User: The target is DinB family protein from Deinococcus, and the partner is an 88-residue minibinder.
Target sequence: MIQPEKPSGTLNLVWRTNAEVNDRLLAHLTPEMLPAVTPGGGFLVAQHLAHMAEVTKCWTSLLDQDAVRDVPDLYETQAQEFVAETDLSRTWEVLGRTRNATWQALQEARGVGNLPHAPTAQFLTHLLVHDAHHRGQILLALKVSGHPLPADEALWAPWRDAR
Starting binder, the first reference: MTEEERERVERAAKAFARKLYETGADRNLEKTRELLKEYLSEVRDIDESDDELASAVIKYILGFYEDSGRFLYISLSAIHRLIRELRS

Predicted starting complex, target first:
């Protein structure tokens, strides 16, 4: 019997590498950068970060609602409106918990056909592309606002060095 | 849930998500609550869990907002909370 390649091998490396890139971006950000806005009516940096976590939570919930049940929101209600979190420490923690919940949900769904996207690689790639899209818009917001950017290789070296 | 009931849930969930997207109601708790009331009224007679009714709308919300690149203000837990409150 030929067993399919376990998603924990190659896919785990890809997912952990994406998380490292997010961690490096978070380590660069300061509270003063959070209000920077992507041009053209785009998001605040704080909104990009909250959105990355929340969209990942929403997709993961379609796979396994229990996996994300205890992951806190990065949106808060203020005066009947939803407002993105601005505490970088909390944002960093929640992004990490969301990432772990997604991997746990995929491990439990493997082999049972519960994935919202088939195959599993498609599901993870979609989420990676979404993160990368918003990381790029964060960097643009920093650039046009005169904030320092991460070093040229900070967000790319993990992909080349992944083991 | 029967195939017909599932189609009704999917249709109602898609209509909710479209209205949420088109009106921008996702920014506001009370506006989102009113749209959820409408959704839940369309499926009131269907015996299904709060979680499944929430999943149906989440799926279509993701579809509309992802393609547009618009910021999605409403959170997953807010959708679940509002549905639980409205059905209690």
Each structure here is a computed model, and each effect on binding is likewise a computational call, based on how a structure prediction model scored the interface, not a measurement. The first step is L to R at position 29 of the binder. What does it do?

Model: L29 begins the binder's second helix. Its side chain lies against Q80 and F82 in a target loop, and its backbone hydrogen-bonds with the backbone of Q80. The replacement is predicted to impair binding, so the reference stays as it is. R29 keeps only a marginal touch on Q80, and the binder's F71 loses its contact with Y75. A likely reason is that a charged side chain is a poor substitute for a greasy one beside F82.

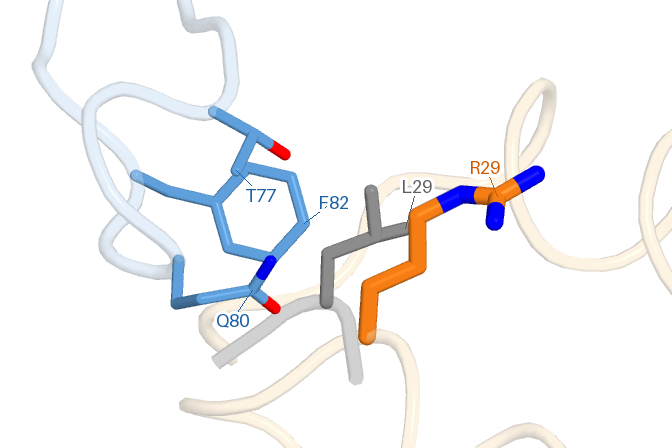
L to R at position 29, with the old side chain in gray, the new one in orange and target residues T77, Q80 and F82 in blue. In every panel, a dashed line is a polar contact in that particular model; the description keeps to bonds found in a majority of the models.

User: Next, on the same reference, L to Y at position 76.

Model: L76 opens the binder's last helix. Its side chain rests on the target's K57, C58 and S61, while its backbone hydrogen-bonds to E54. Y76 is computed to be unfavorable and isn't kept. It holds the E54 bond, still covers K57 and S61, and adds Q65, with a hydrogen bond, and V68, but it gives up C58. The added contacts don't explain the loss; perhaps the larger ring simply fits less well here.

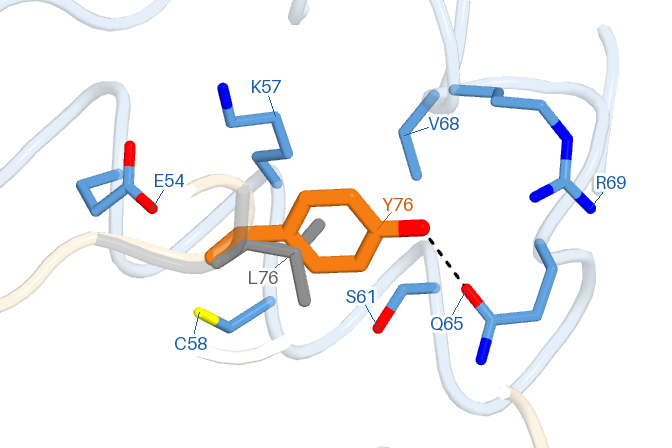
L to Y at position 76, with target residues E54, K57, C58, S61, Q65, V68 and R69.

User: And I to N at position 74, in the loop just before that helix?

Model: I74 sits against the target's F82. With N74, predicted affinity decreases strongly, and the reference again stands. The new residue hydrogen-bonds to T77, and its backbone bonds to Y75, but the contact with F82 is gone. Nearby, N28 and L29 also lose contacts with Q80 and F82. The probable reason is polarity: an amide doesn't replace a hydrophobic side chain against an aromatic ring.

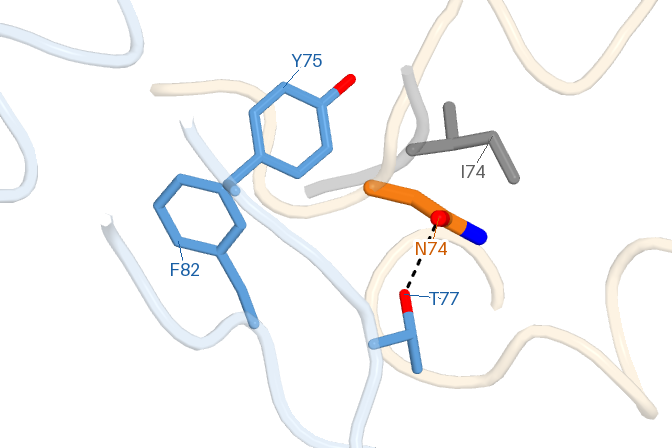
I to N at position 74, with target residues Y75, T77 and F82.

User: The next step makes three replacements in the same loop: L to F at position 72, Y to P at position 73 and S to G at position 75. What were those residues doing?

Model: L72 offers a backbone hydrogen bond to the target's Y75. Y73 hydrogen-bonds to Q47 and lies on F82. S75 hydrogen-bonds to D73 and also touches Y75. Together the replacements are predicted to impair binding severely, and none is carried forward. F72, P73 and G75 all make only slight contact, and backbone bonds from R27 and L29 to the F82 and Q80 stretch disappear. Losing the polar side chains of Y73 and S75 may contribute, but the trio can't say which replacement matters most.

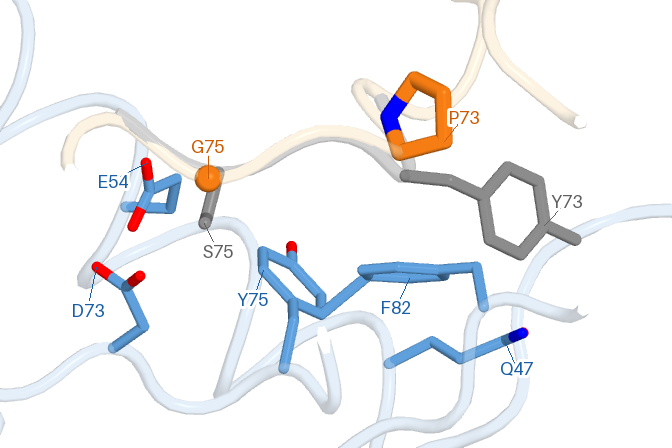
S to G at position 75 and Y to P at position 73, with target residues Q47, E54, D73, Y75 and F82.

User: Then take Y to P at position 73 alone.

Model: Y73 starts with the same hydrogen bond to Q47 and the same contact with F82. Alone, the replacement leaves predicted affinity about where it was, and the reference isn't changed. P73 loses both side-chain contacts, though its backbone bonds to T77. Elsewhere, F71 gains F82 and L72 gains E54, while R27, N28 and L29 lose hydrogen bonds. These gains may offset the losses. So Y73P by itself doesn't account for the sharp drop seen with the trio.

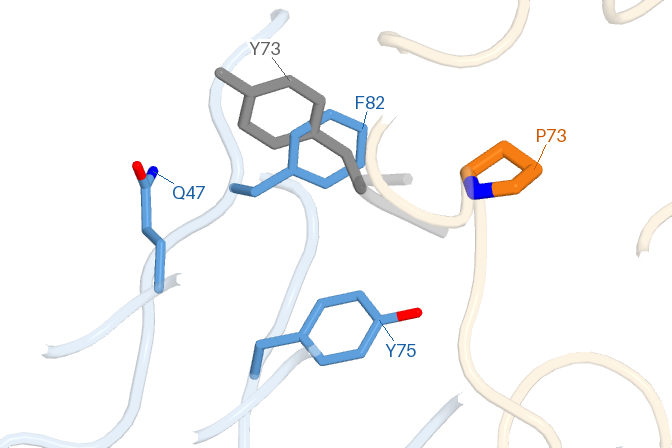
Y to P at position 73, with target residues Q47, Y75 and F82.

User: What about Y to H at position 73, S to D at position 77 and R to A at position 81, all together?

Model: Besides Y73 with its Q47 and F82 contacts, this involves S77, in the last helix, which hydrogen-bonds to the target's D73. R81, further along that helix, has no steady contact. The combination is computed to be highly unfavorable and is dropped. H73 still lies on F82 but loses Q47, D77 holds nothing steadily, and A81 is as idle as R81 was. The whole binder also shifts on the target, which blurs the comparison. One plausible contributor is D77, whose negative charge would face the like charge of D73.

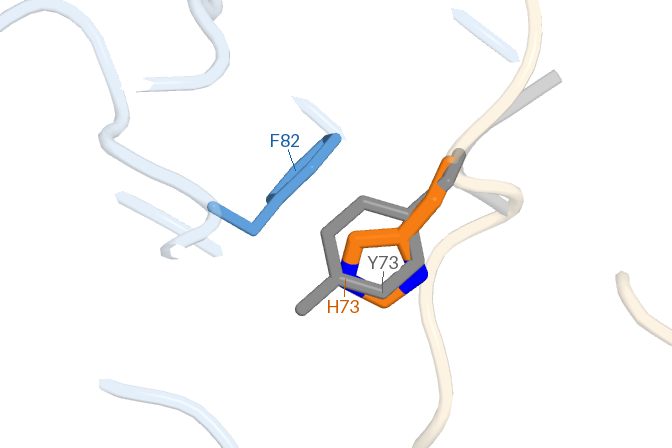
Y to H at position 73, with the old binder laid onto the new pose and target residue F82.

User: Back to single replacements: Y to W at position 73.

Model: Again the starting point is Y73 bonded to Q47 and resting on F82. W73 is predicted to impair binding, so tyrosine remains. The indole covers E81 as well as F82, and the backbone bonds to T77, but the Q47 bond is lost, along with hydrogen bonds from R27, N28 and L29. More aromatic surface evidently isn't enough; the bulkier ring may disturb its surroundings.

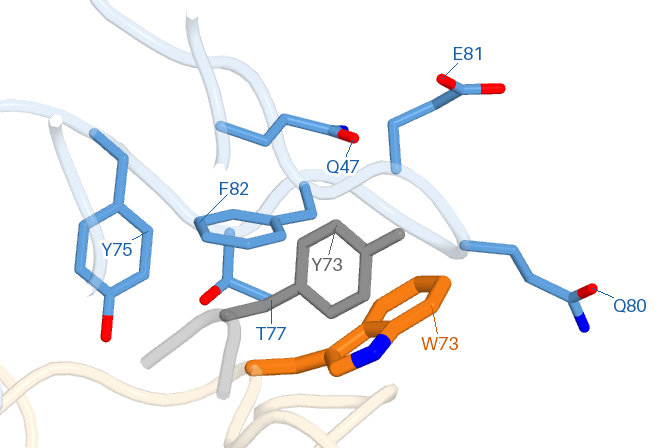
Y to W at position 73, with target residues Q47, Y75, T77, Q80, E81 and F82.

User: D to T at position 51, in the third helix?

Model: D51 is at the edge of the interface, only grazing the target's Q65. Predicted affinity decreases with threonine, and the reference holds. T51 actually contacts Q65 more fully than D51 did, so the contacts don't explain this result.

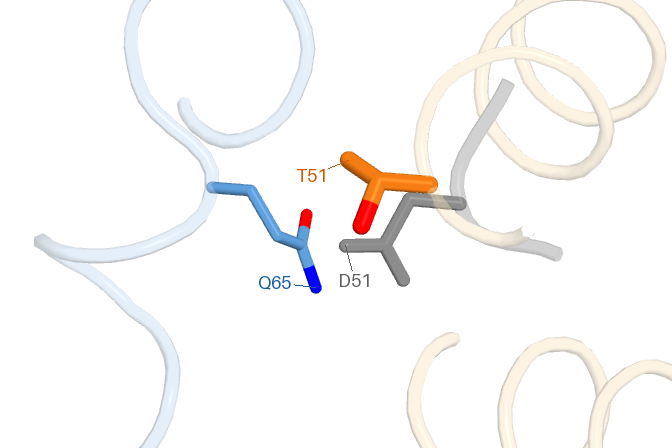
D to T at position 51, with target residue Q65.

User: Another triple: S to W at position 55, R to K at position 70 and F to L at position 71.

Model: S55, in the third helix, lightly touches the target's L62. R70, in the loop, grazes F43 and H51. F71 does much more, lying across F43, Q47, H51 and Y75. The combination is predicted to impair binding drastically and goes no further. The model doesn't settle on a dependable placement for the binder, so there are no new contacts to interpret, and the effect can't be divided among the three.

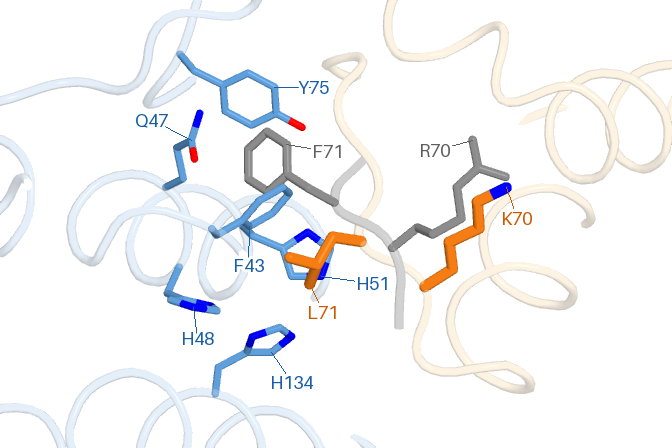
F to L at position 71 and R to K at position 70, with target residues F43, Q47, H48, H51, Y75 and H134.

User: Now L to F at position 72, without its earlier companions.

Model: L72 contributes a backbone hydrogen bond to the target's Y75, and its side chain has no steady partner. F72 is predicted to improve binding, so it becomes part of the reference. Its ring lies against E54, V55 and C58, F71 gains F82, and the backbone of Y73 bonds to T77. There is a price: R27, N28 and L29 lose their hydrogen bonds to F82 and Q80. The likely gain is a large hydrophobic side chain with something to cover.

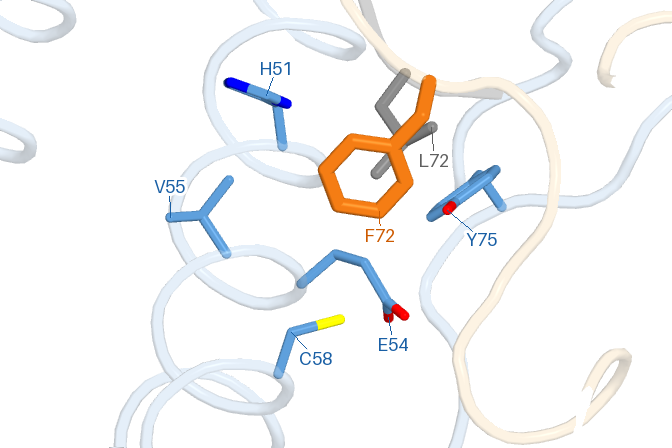
L to F at position 72, with target residues H51, E54, V55, C58 and Y75.

User: With F72 in place, what does F to G at position 71 do?

Model: In this reference F71 covers F43, H51, F82 and H134 of the target. G71 is computed to be unfavorable, and F71 stays. Glycine barely reaches F43 and H51. F72 picks up H51 and Y73 picks up F43, which evidently doesn't make up the difference. The simplest reading is the loss of an aromatic side chain from a largely aromatic patch.

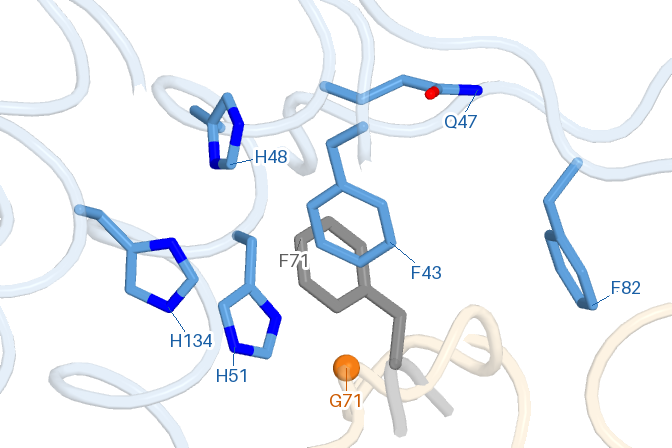
F to G at position 71, with target residues F43, Q47, H48, H51, F82 and H134.

User: Next come L to R at position 29, I to V at position 74 and S to N at position 77, together.

Model: In the F72 reference, L29 no longer has a steady target contact. I74 offers a backbone hydrogen bond to Y75, and S77 hydrogen-bonds to the target's D73. The trio is predicted to improve binding, and all three replacements join F72 in the reference. R29 is still free of the target, and V74 only brushes Y75 and T77. N77 keeps the D73 bond, lies against that residue, and adds a hydrogen bond to the backbone of V71. The longer polar side chain of N77 is a reasonable candidate for the gain, but no step isolates it.

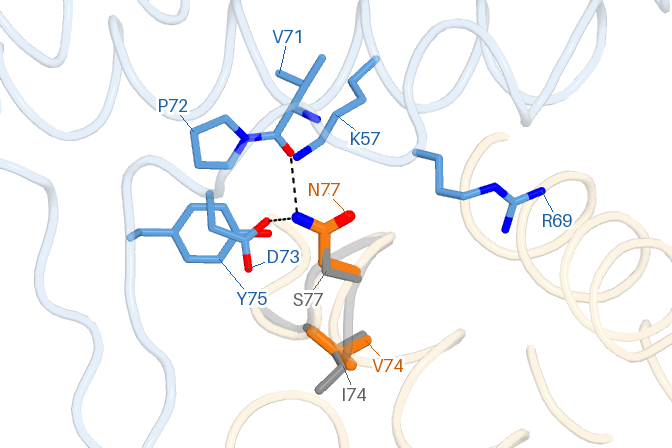
S to N at position 77 and I to V at position 74, with target residues K57, R69, V71, P72, D73 and Y75.

User: On that updated reference, S to D at position 55?

Model: S55 makes light contact with S61 and L62 of the target. Predicted affinity decreases sharply with D55, which is not retained. The aspartate hydrogen-bonds to Q65 and lies against Q65 and L62, yet the binder's H80 loses its own bond to Q65. A charged group pressed against hydrophobic L62 may be part of the cost.

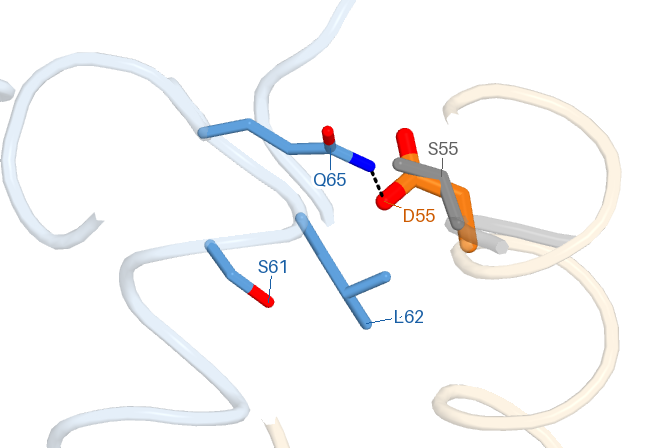
S to D at position 55, with target residues S61, L62 and Q65.

User: L to Y at position 76 was unfavorable before the reference changed. Does it fare differently now?

Model: L76 now covers K57 and S61, again with its backbone bonded to E54. The replacement is still predicted to impair binding, and leucine stays. Y76 keeps those contacts and adds C58 and V68, but I58 loses L62 and H80 loses its packing against Q65. The extra bulk may be crowding its neighbors.

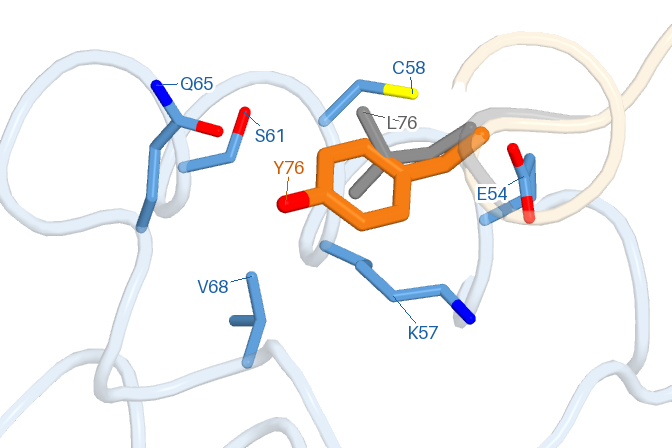
L to Y at position 76 in the updated reference, with target residues E54, K57, C58, S61, Q65 and V68.

User: Then K to F at position 59, E to N at position 66 and F to I at position 72.

Model: K59 and E66 are both in the third helix: K59 lies along the target's L62, and E66 hydrogen-bonds to H126. F72 covers E54, V55 and C58. The three together are computed to be strongly unfavorable, so the reference is unchanged. F59 still touches L62, N66 loses the H126 bond, and I72 moves to H51, with its backbone bonded to Y75. Losing E66's bond and the ring of F72 could both hurt, but their shares can't be separated.

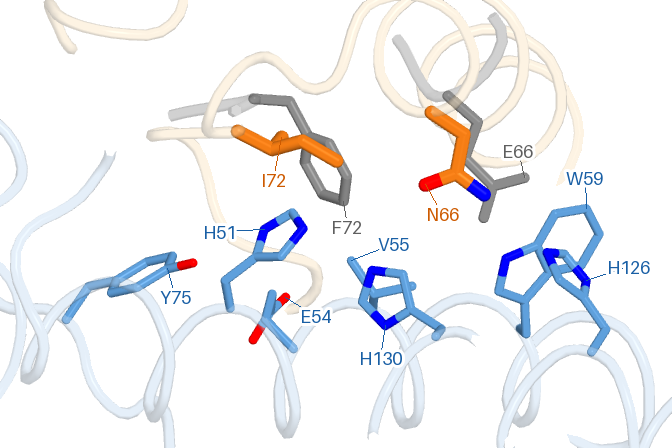
F to I at position 72 and E to N at position 66, with target residues H51, E54, V55, W59, Y75, H126 and H130.

User: And D to A at position 50, Y to M at position 73 and H to M at position 80?

Model: D50 has no steady target contact. Y73 now lies on T77 and F82, and H80, in the last helix, hydrogen-bonds to Q65. This combination is predicted to impair binding greatly, and it is set aside. M73 turns to Q47 and Y75, M80 barely meets Q65, A50 remains uninvolved, and the binder shifts its pose. Methionine can't replace histidine's hydrogen bond, a likely contributor, though the three effects remain entangled.

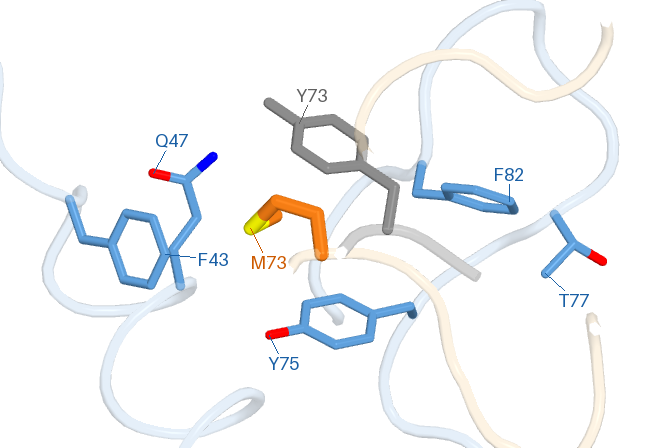
Y to M at position 73, with target residues F43, Q47, Y75, T77 and F82.

User: Which design is the overall best, then?

Model: It is the reference carrying L29R, L72F, I74V and S77N, with predicted affinity far above the starting binder's and a confidently modelled interface.
Final binder: MTEEERERVERAAKAFARKLYETGADRNREKTRELLKEYLSEVRDIDESDDELASAVIKYILGFYEDSGRFFYVSLNAIHRLIRELRS

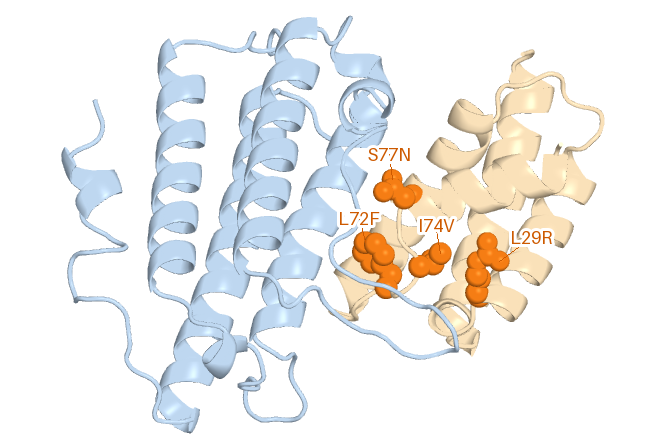
The whole final complex, with the target in pale blue, the binder in pale orange and the side chains that differ from the start as orange spheres.

User: What does this target want from a binder?

Model: The predictions favor aromatic side chains at the tip of the loop before the last helix. F71 covers F43, H51 and F82, and cutting it to glycine is unfavorable. F72 covers E54, V55 and C58; phenylalanine beats leucine there, and isoleucine appears only in an unfavorable trio. At 73, tyrosine is a sound choice: proline alone is about neutral in the starting binder, tryptophan is worse, and histidine and methionine are tested only in poor combinations. Position 74 favors a hydrophobic residue over asparagine, with valine accepted as part of a favorable trio.

Around the target's D73, the predictions favor small or medium uncharged polar groups. S75 and N77 both hydrogen-bond to it, while aspartate at 77 and glycine at 75 occur only in unfavorable groups. L76 suits its place better than tyrosine in both references.

Along the third helix, I58, K59 and L62 lie against C58, W59 and L62 of the target, a surface suited to hydrophobic contact, though I58 and L62 are never varied. Position 55 favors a small, uncharged residue: aspartate is strongly unfavorable, and tryptophan appears only in a failed trio. D51, which pairs with R69 in the final model despite the nearby like charge of D66, is better kept than changed to threonine. E66 and H80 are worth keeping for their hydrogen bonds to H126 and Q65, though neither is tested alone.

Position 29 depends on context: arginine is unfavorable when leucine touches Q80 and F82, but acceptable within the trio once that contact is gone. The broader caution is that added contacts don't guarantee a better prediction, as Y76, W73 and D55 all show.